# Engineering a nanobody against a ribonuclease domain-containing protein

The target is a ribonuclease domain-containing protein from the Terrabacteria group.

Target sequence: MPIDEERALLDSLKHVDDGTIPNGNLSRRWAIPFRNRYGDLPSGSYREYRVAPPLGITNAGPRRIVKNIDTGEVYYTWTHYEDAGEPAFVRIR

Starting nanobody, numbered sequentially along the chain: QVQLQESGGGSVQAGGSLKLSCAASGRPLSEFSIGWFRQAPGQDREFVATIGSLGLTVYADSVKGRFTISRDNAKNTGYLQMNSLKPEDTAVYYCAAAPRFAGPRARLWDYWGQGTQVTVSS

This is the structural model for those sequences.
């Protein structure tokens, strides 16, 4: 059975990889600067991309793709940024 | 109600290879993402890799290029192929399952195996 979360991530990744913009609410605040304010990622210039929330889940923290536009490295968030002692991001490319 | 059992651990010299298996019973593994974690003595449990039910793979930076996660839903089994092993890869390796795509935080995973020891000597 497909997992809604994995499909949403793959759909957004395709747009990121292709340089295209998704339809609907995901196009709002798409490819915006990501400030890296907490230093969770290496120094660099980043863009943030939206990922659709899982069906039936409304209170999860926002899931995002974050891309280093200098290196092409791509990161993804699974959890709230306030979860001390665990990474907020995992590199997927 | 899924039970996970790891196998394939053992001792190997640096530069060697091992393939871990995670056999599931009770429910089809195709309903789950599969994760591998490891824990060295005196350290917190560390994310290694995950594979989603649609095949999306994610690796920790420390293992990318050396480890390959896979799944065989027909055999209800997940795998971790570990190549170019280093002494720092020495740990107990745990298989985990979650009913959704889950990330690197151990608390996001619902079901866990008992672990299998991997020892890499220099």

All structures here are computed models, and the binding outcomes drawn from them are predictions, not measurements.

## 1. Pro99Arg and Phe101Ser

There is reason to expect that Pro99Arg with Phe101Ser weakens binding. In the binder's CDR3 loop, Phe101 rests against target Glu6 and Leu9, while Pro99 makes no lasting contact. The variant cannot be placed reliably on the target. Losing the aromatic ring is a plausible cause, although Arg99 may contribute. The starting design stays.

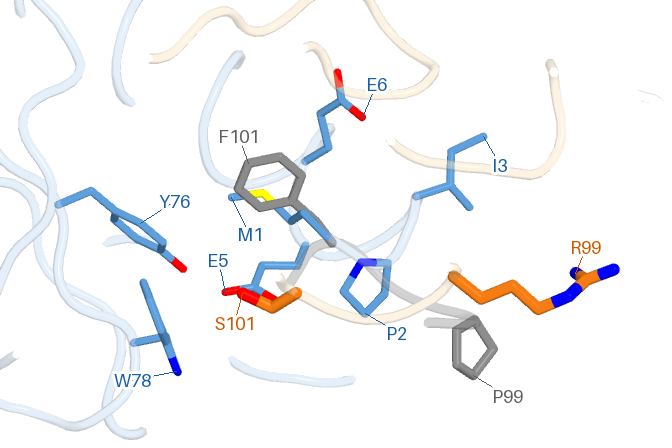
Phe101Ser and Pro99Arg near target Glu5, Glu6, Tyr76 and Trp78, with old side chains gray, new ones orange and target residues blue. Only one of the repeated predictions is pictured each time, with dashes for its possible hydrogen bonds; the text goes by what most predictions agree on, which may be fewer bonds.

## 2. Thr57Ile, Val58Gly and Tyr59Asp

The predicted outcome of Thr57Ile, Val58Gly and Tyr59Asp is a loss of binding. Of these CDR2 residues, only Val58 is firmly engaged, against target Trp78, Val90 and Ile92. Glycine would leave that hydrophobic patch uncovered, which may explain why no dependable binding geometry emerges. The variant is dropped.

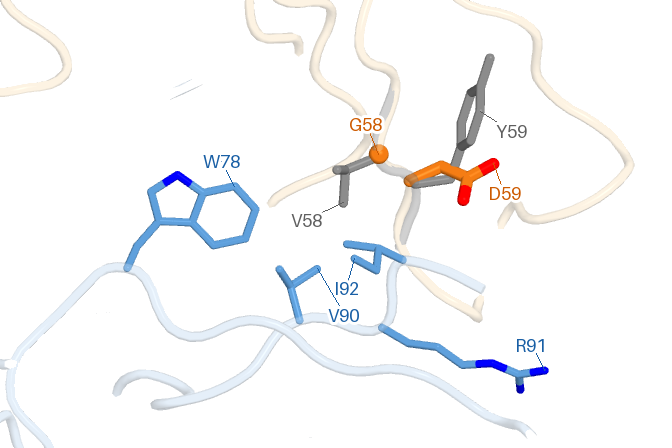
Val58Gly and Tyr59Asp laid onto the earlier pose, beside target Trp78, Val90, Arg91 and Ile92.

## 3. Ile34Val, Tyr59Asp and Phe101Trp

With Ile34Val, Tyr59Asp and Phe101Trp, the predicted binding outlook is positive. Binder position 34, in CDR1, has no steady contact before or after, and Asp59 only grazes target Arg91. Trp101 keeps target Glu6 and trades Leu9 for Glu5 and Tyr76. Its broader ring may supply the gain, though its effect is not isolated. All three substitutions are kept.

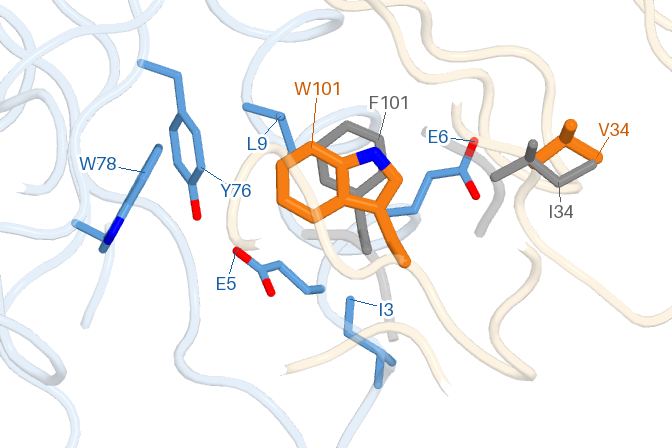
Phe101Trp and Ile34Val, with target Glu5, Glu6, Leu9 and Tyr76.

## 4. Leu56Asn

The Leu56Asn substitution is predicted to compromise affinity severely. Binder Leu56 hydrogen-bonds through its backbone to target Glu6 and lies against Glu6, Leu9 and Leu10 on a helix. Asparagine is similar in size but polar, and probably suits these leucines poorly. The variant finds no convincing fit and is discarded.

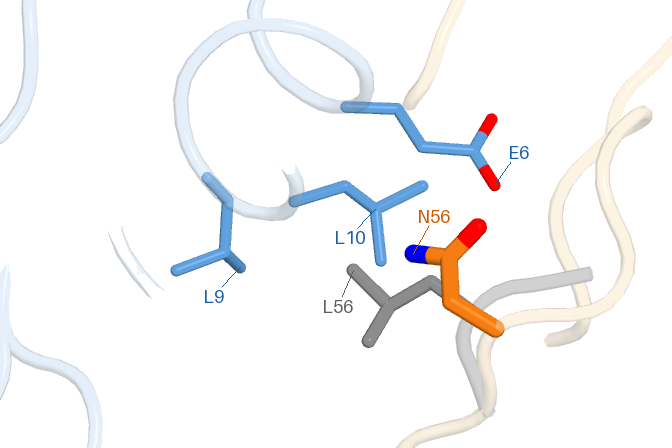
Leu56Asn laid onto the earlier pose, beside target Glu6, Leu9 and Leu10.

## 5. Val58Ile

Modelled binding after Val58Ile remains comparable. In the best design so far, Val58 contacts target Val90, and isoleucine also reaches Ile92. The patch appears to accept an extra methyl group without rewarding it, so valine stays.

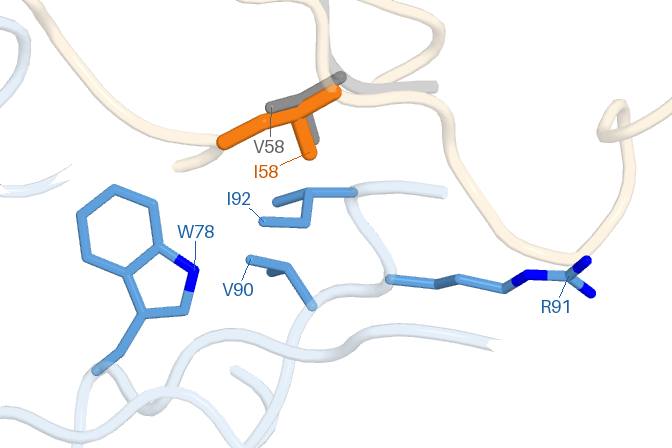
Val58Ile beside target Trp78, Val90, Arg91 and Ile92.

## 6. Thr57Ile and Ala106Ile

If the binder acquires Thr57Ile and Ala106Ile, the complex is expected to be more stable. Thr57 only brushes target Ile92, and neither new isoleucine makes a steady contact. Elsewhere, binder framework residue Phe47 now meets target Val90, and Trp101 reaches target Leu9, suggesting an indirect improvement in fit. Both substitutions carry forward.

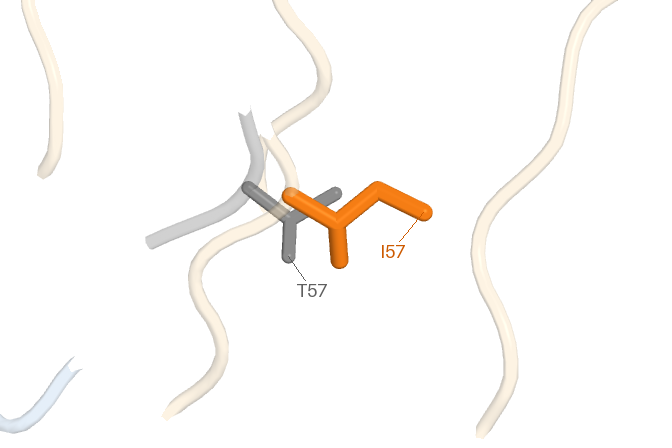
Thr57Ile, with no target residue close enough to draw.

## 7. Gly52Asn and Asp59Arg

There is reason to expect that Gly52Asn with Asp59Arg makes binding much weaker. In CDR2, Gly52 lightly touches target Glu6, as Asp59 does target Arg91. A side chain at 52 could crowd Glu6, and arginine at 59 could repel Arg91. No reliable complex emerges to distinguish these explanations, and neither substitution is kept.

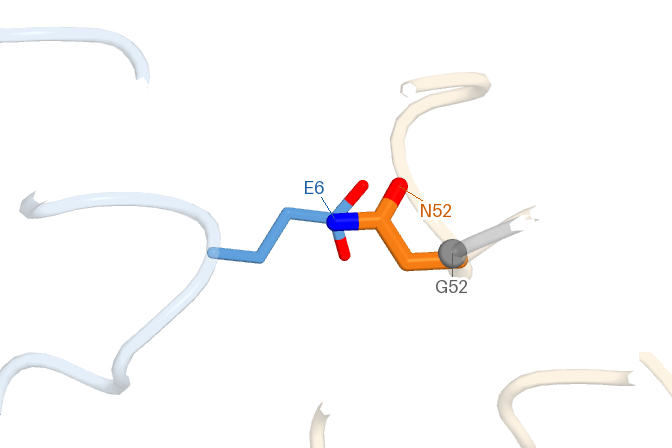
Gly52Asn laid onto the earlier pose, beside target Glu6.

## 8. Leu54Ser and Trp101Val

The computed outcome of Leu54Ser with Trp101Val is a large loss of binding. Binder Leu54 covers target Glu6, Arg7 and Leu10, while binder Trp101 covers target Glu5, Glu6, Leu9 and Tyr76. Shrinking both probably strips much of the packing from the helix. The variant's placement is uncertain, and it is set aside.

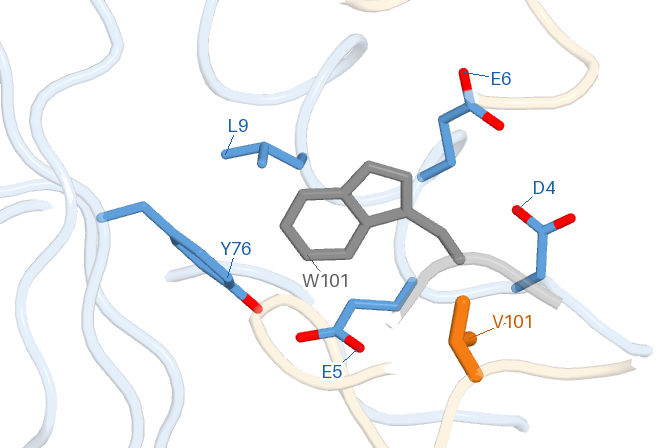
Trp101Val laid onto the earlier pose, beside target Glu5, Glu6, Leu9 and Tyr76.

## 9. Ser53Asn and Arg105Ile

For Ser53Asn with Arg105Ile, the predicted binding outlook is negative. Binder position 53 keeps its backbone hydrogen bond to target Glu6. Binder Arg105, originally paired with target Asp83 and Glu86, by now forms a salt bridge with Glu5 and leans on Trp78. Isoleucine does neither and merely skims Glu86.

Binder Phe47 and Val58 also leave target Val90, and binder Lys64 loses a hydrogen bond to the backbone of target Arg91. New contacts from binder Asp61 to Arg91 and from binder Trp101 to Trp78 apparently fail to compensate. The pair is rejected.

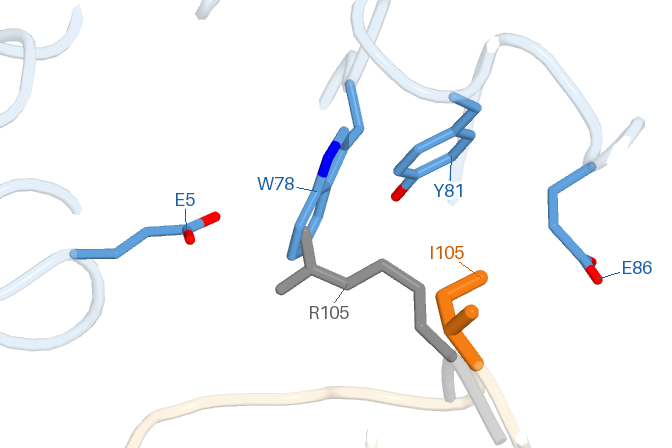
Arg105Ile beside target Glu5, Trp78, Tyr81 and Glu86.

## 10. Glu31Ser and Ala102Pro

The Glu31Ser and Ala102Pro substitutions are predicted to boost affinity. Neither position steadily touches the target before or after, so contacts do not explain the gain. Proline might stiffen CDR3 beside Trp101, or removing a CDR1 negative charge might help against an acidic target surface. Both are kept.

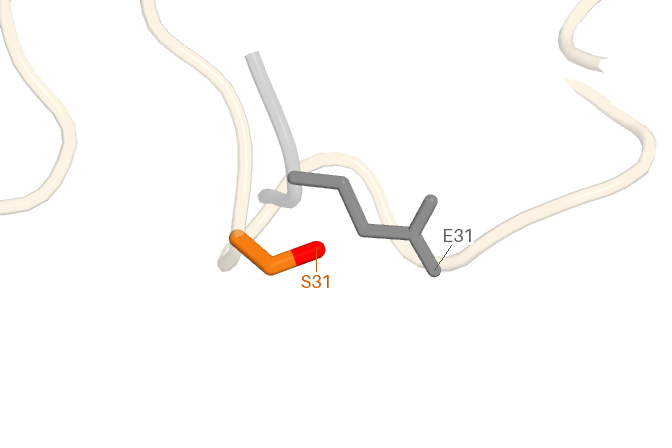
Glu31Ser, with no target residue close enough to draw.

## 11. Arg105His and Arg107Ser

Modelled binding after Arg105His and Arg107Ser deteriorates sharply. In CDR3, His105 lies against target Trp78 and Tyr81 but lacks arginine's salt bridge to Glu5, while Ser107 gives up a faint contact with target Glu86. Removing positive charge near these glutamates is the likely cost. Both arginines stay.

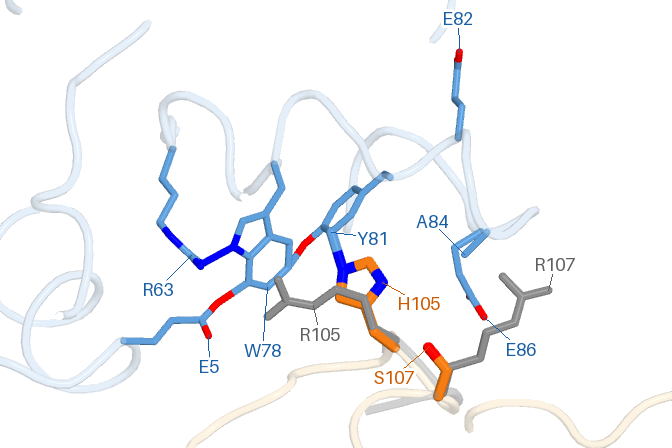
Arg105His and Arg107Ser, with target Glu5, Trp78, Tyr81 and Glu86.

## 12. Leu54Tyr, Pro104Met and Arg107Asn

If the binder acquires Leu54Tyr, Pro104Met and Arg107Asn, the complex is expected to be less stable. Tyr54 keeps target Glu6 and Arg7 but loses Leu10. Met104 meets target Trp78 and Val90 as proline does, Asn107 no longer grazes target Glu86, and binder Val58 slips off Val90. Poorer hydrophobic packing or a looser CDR3 could be responsible. None is kept.

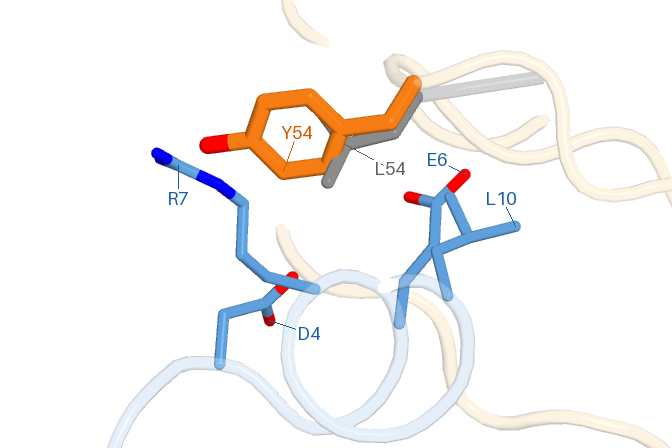
Leu54Tyr beside target Asp4, Glu6, Arg7 and Leu10.

## 13. Ile57Trp

There is reason to expect that Ile57Trp strengthens binding. In the best design so far, this CDR2 residue just brushes target Ile92, and tryptophan makes no persistent contact. The gain belongs to this substitution alone, but the contacts leave it unexplained. Trp57 carries forward.

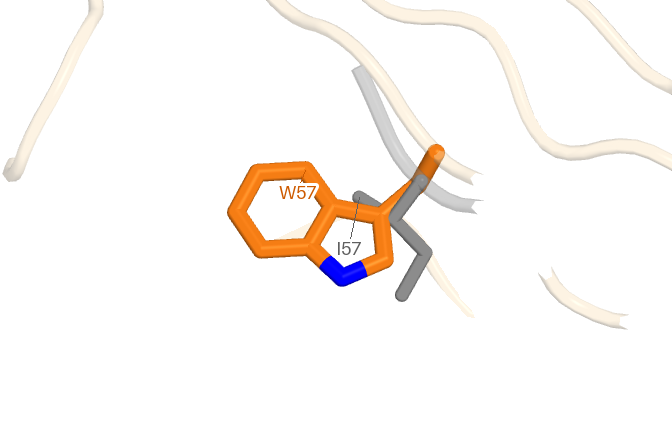
Ile57Trp, with no target residue close enough to draw.

## 14. Pro99Leu

The predicted outcome of Pro99Leu is a gain in binding. Neither side chain steadily contacts the target. However, binder Asp59 and Asp61 now form salt bridges with target Arg91, and Asp59 adds a backbone hydrogen bond to it. Replacing this CDR3 proline may let the nanobody settle differently. Leu99 is kept.

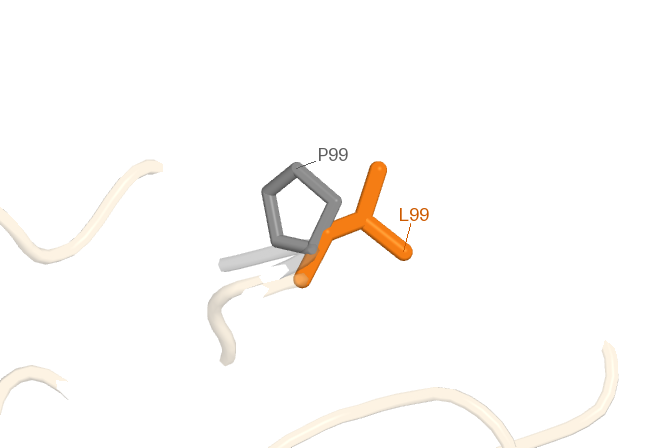
Pro99Leu, with no target residue close enough to draw.

## 15. Val58Met and Asp59Trp

With Val58Met and Asp59Trp, the computed binding outlook is strongly negative. Met58 keeps target Val90 and Ile92 and adds Tyr76. Trp59 spreads across target Arg91, Ile92 and Arg93, but aspartate's salt bridge and backbone hydrogen bond to Arg91 disappear. Broader packing seems a poor trade for that pairing, though methionine may also fit badly. The variant is dropped.

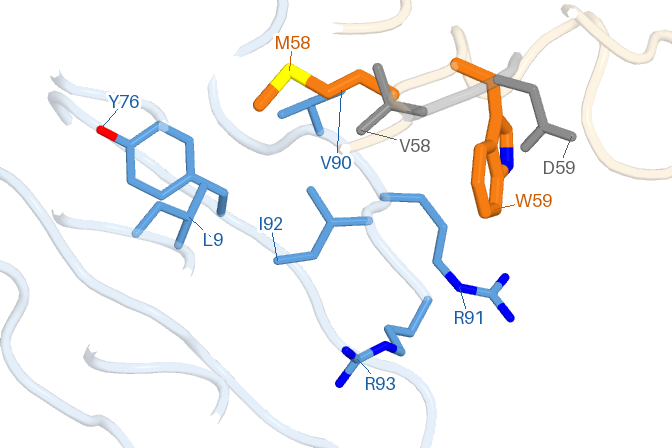
Val58Met and Asp59Trp beside target Tyr76, Val90, Arg91, Ile92 and Arg93.

## 16. Leu54Gln and Leu56Val

The Leu54Gln and Leu56Val substitutions are predicted to compromise affinity greatly. Both retain their backbone hydrogen bonds to target Glu6. Gln54 exchanges packing against target Arg7 and Leu10 for a hydrogen bond to Arg7, and the shorter Val56 misses target Leu9. Binder Asp59 and Asp61 also lose their bonds to target Arg91. Hydrogen bonding apparently cannot replace the leucines' hydrophobic cover, and both leucines stay.

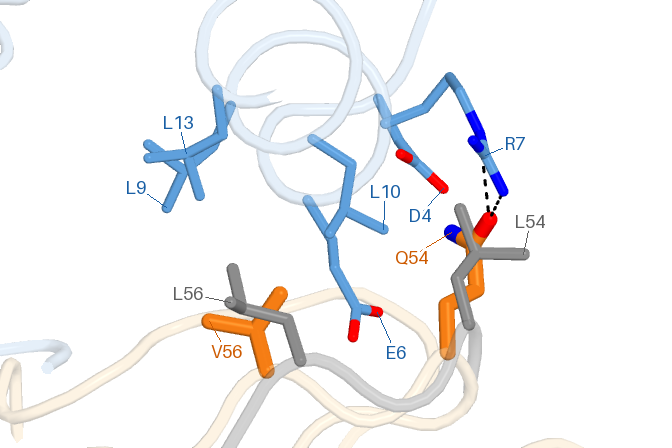
Leu54Gln and Leu56Val beside target Glu6, Arg7, Leu9 and Leu10.

## The final design and what the target favors

The best design overall is variant 14, predicted to bind far better than the start, with a confidently modelled interface. It carries Glu31Ser, Ile34Val, Thr57Trp, Tyr59Asp, Pro99Leu, Phe101Trp, Ala102Pro and Ala106Ile.

Final sequence: QVQLQESGGGSVQAGGSLKLSCAASGRPLSSFSVGWFRQAPGQDREFVATIGSLGLWVDADSVKGRFTISRDNAKNTGYLQMNSLKPEDTAVYYCAAALRWPGPRIRLWDYWGQGTQVTVSS

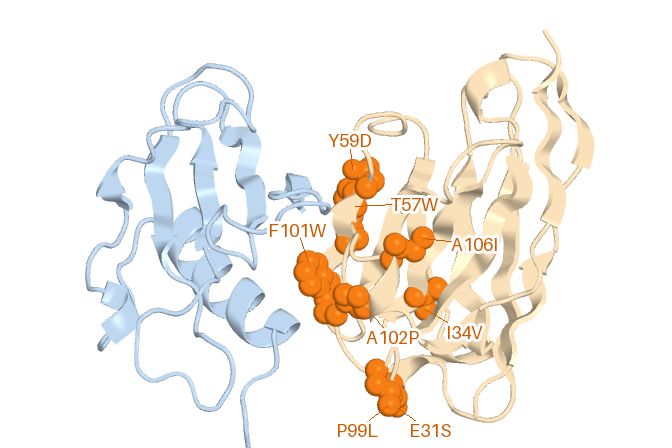
The final complex, with the target pale blue, the binder pale orange and side chains that differ from the start as orange spheres.

At the target's helix, the predictions favor a binder whose backbone at positions 53 to 56 hydrogen-bonds to Glu6, with leucines at 54 and 56 covering target Leu9 and Leu10. They also favor a large aromatic, tryptophan, at 101, spanning the helix and target Tyr76, and arginine at 105, pairing with target Glu5 beside Trp78.

At the target's strands, they favor valine or isoleucine at binder position 58 against Val90 and Ile92, supported by binder Phe47 and Pro104. Binder aspartates at 59 and 61 complement target Arg91, and binder Lys64 pairs with target Glu73. Positions without steady contacts matter too, as binder Trp57 and Leu99 show.

The predictions argue against a polar residue at binder position 56. From combined substitutions, and so less certainly, they also discourage replacing Gly52 or Leu54, shrinking 58 or 101, and removing the charge at 59 or 105.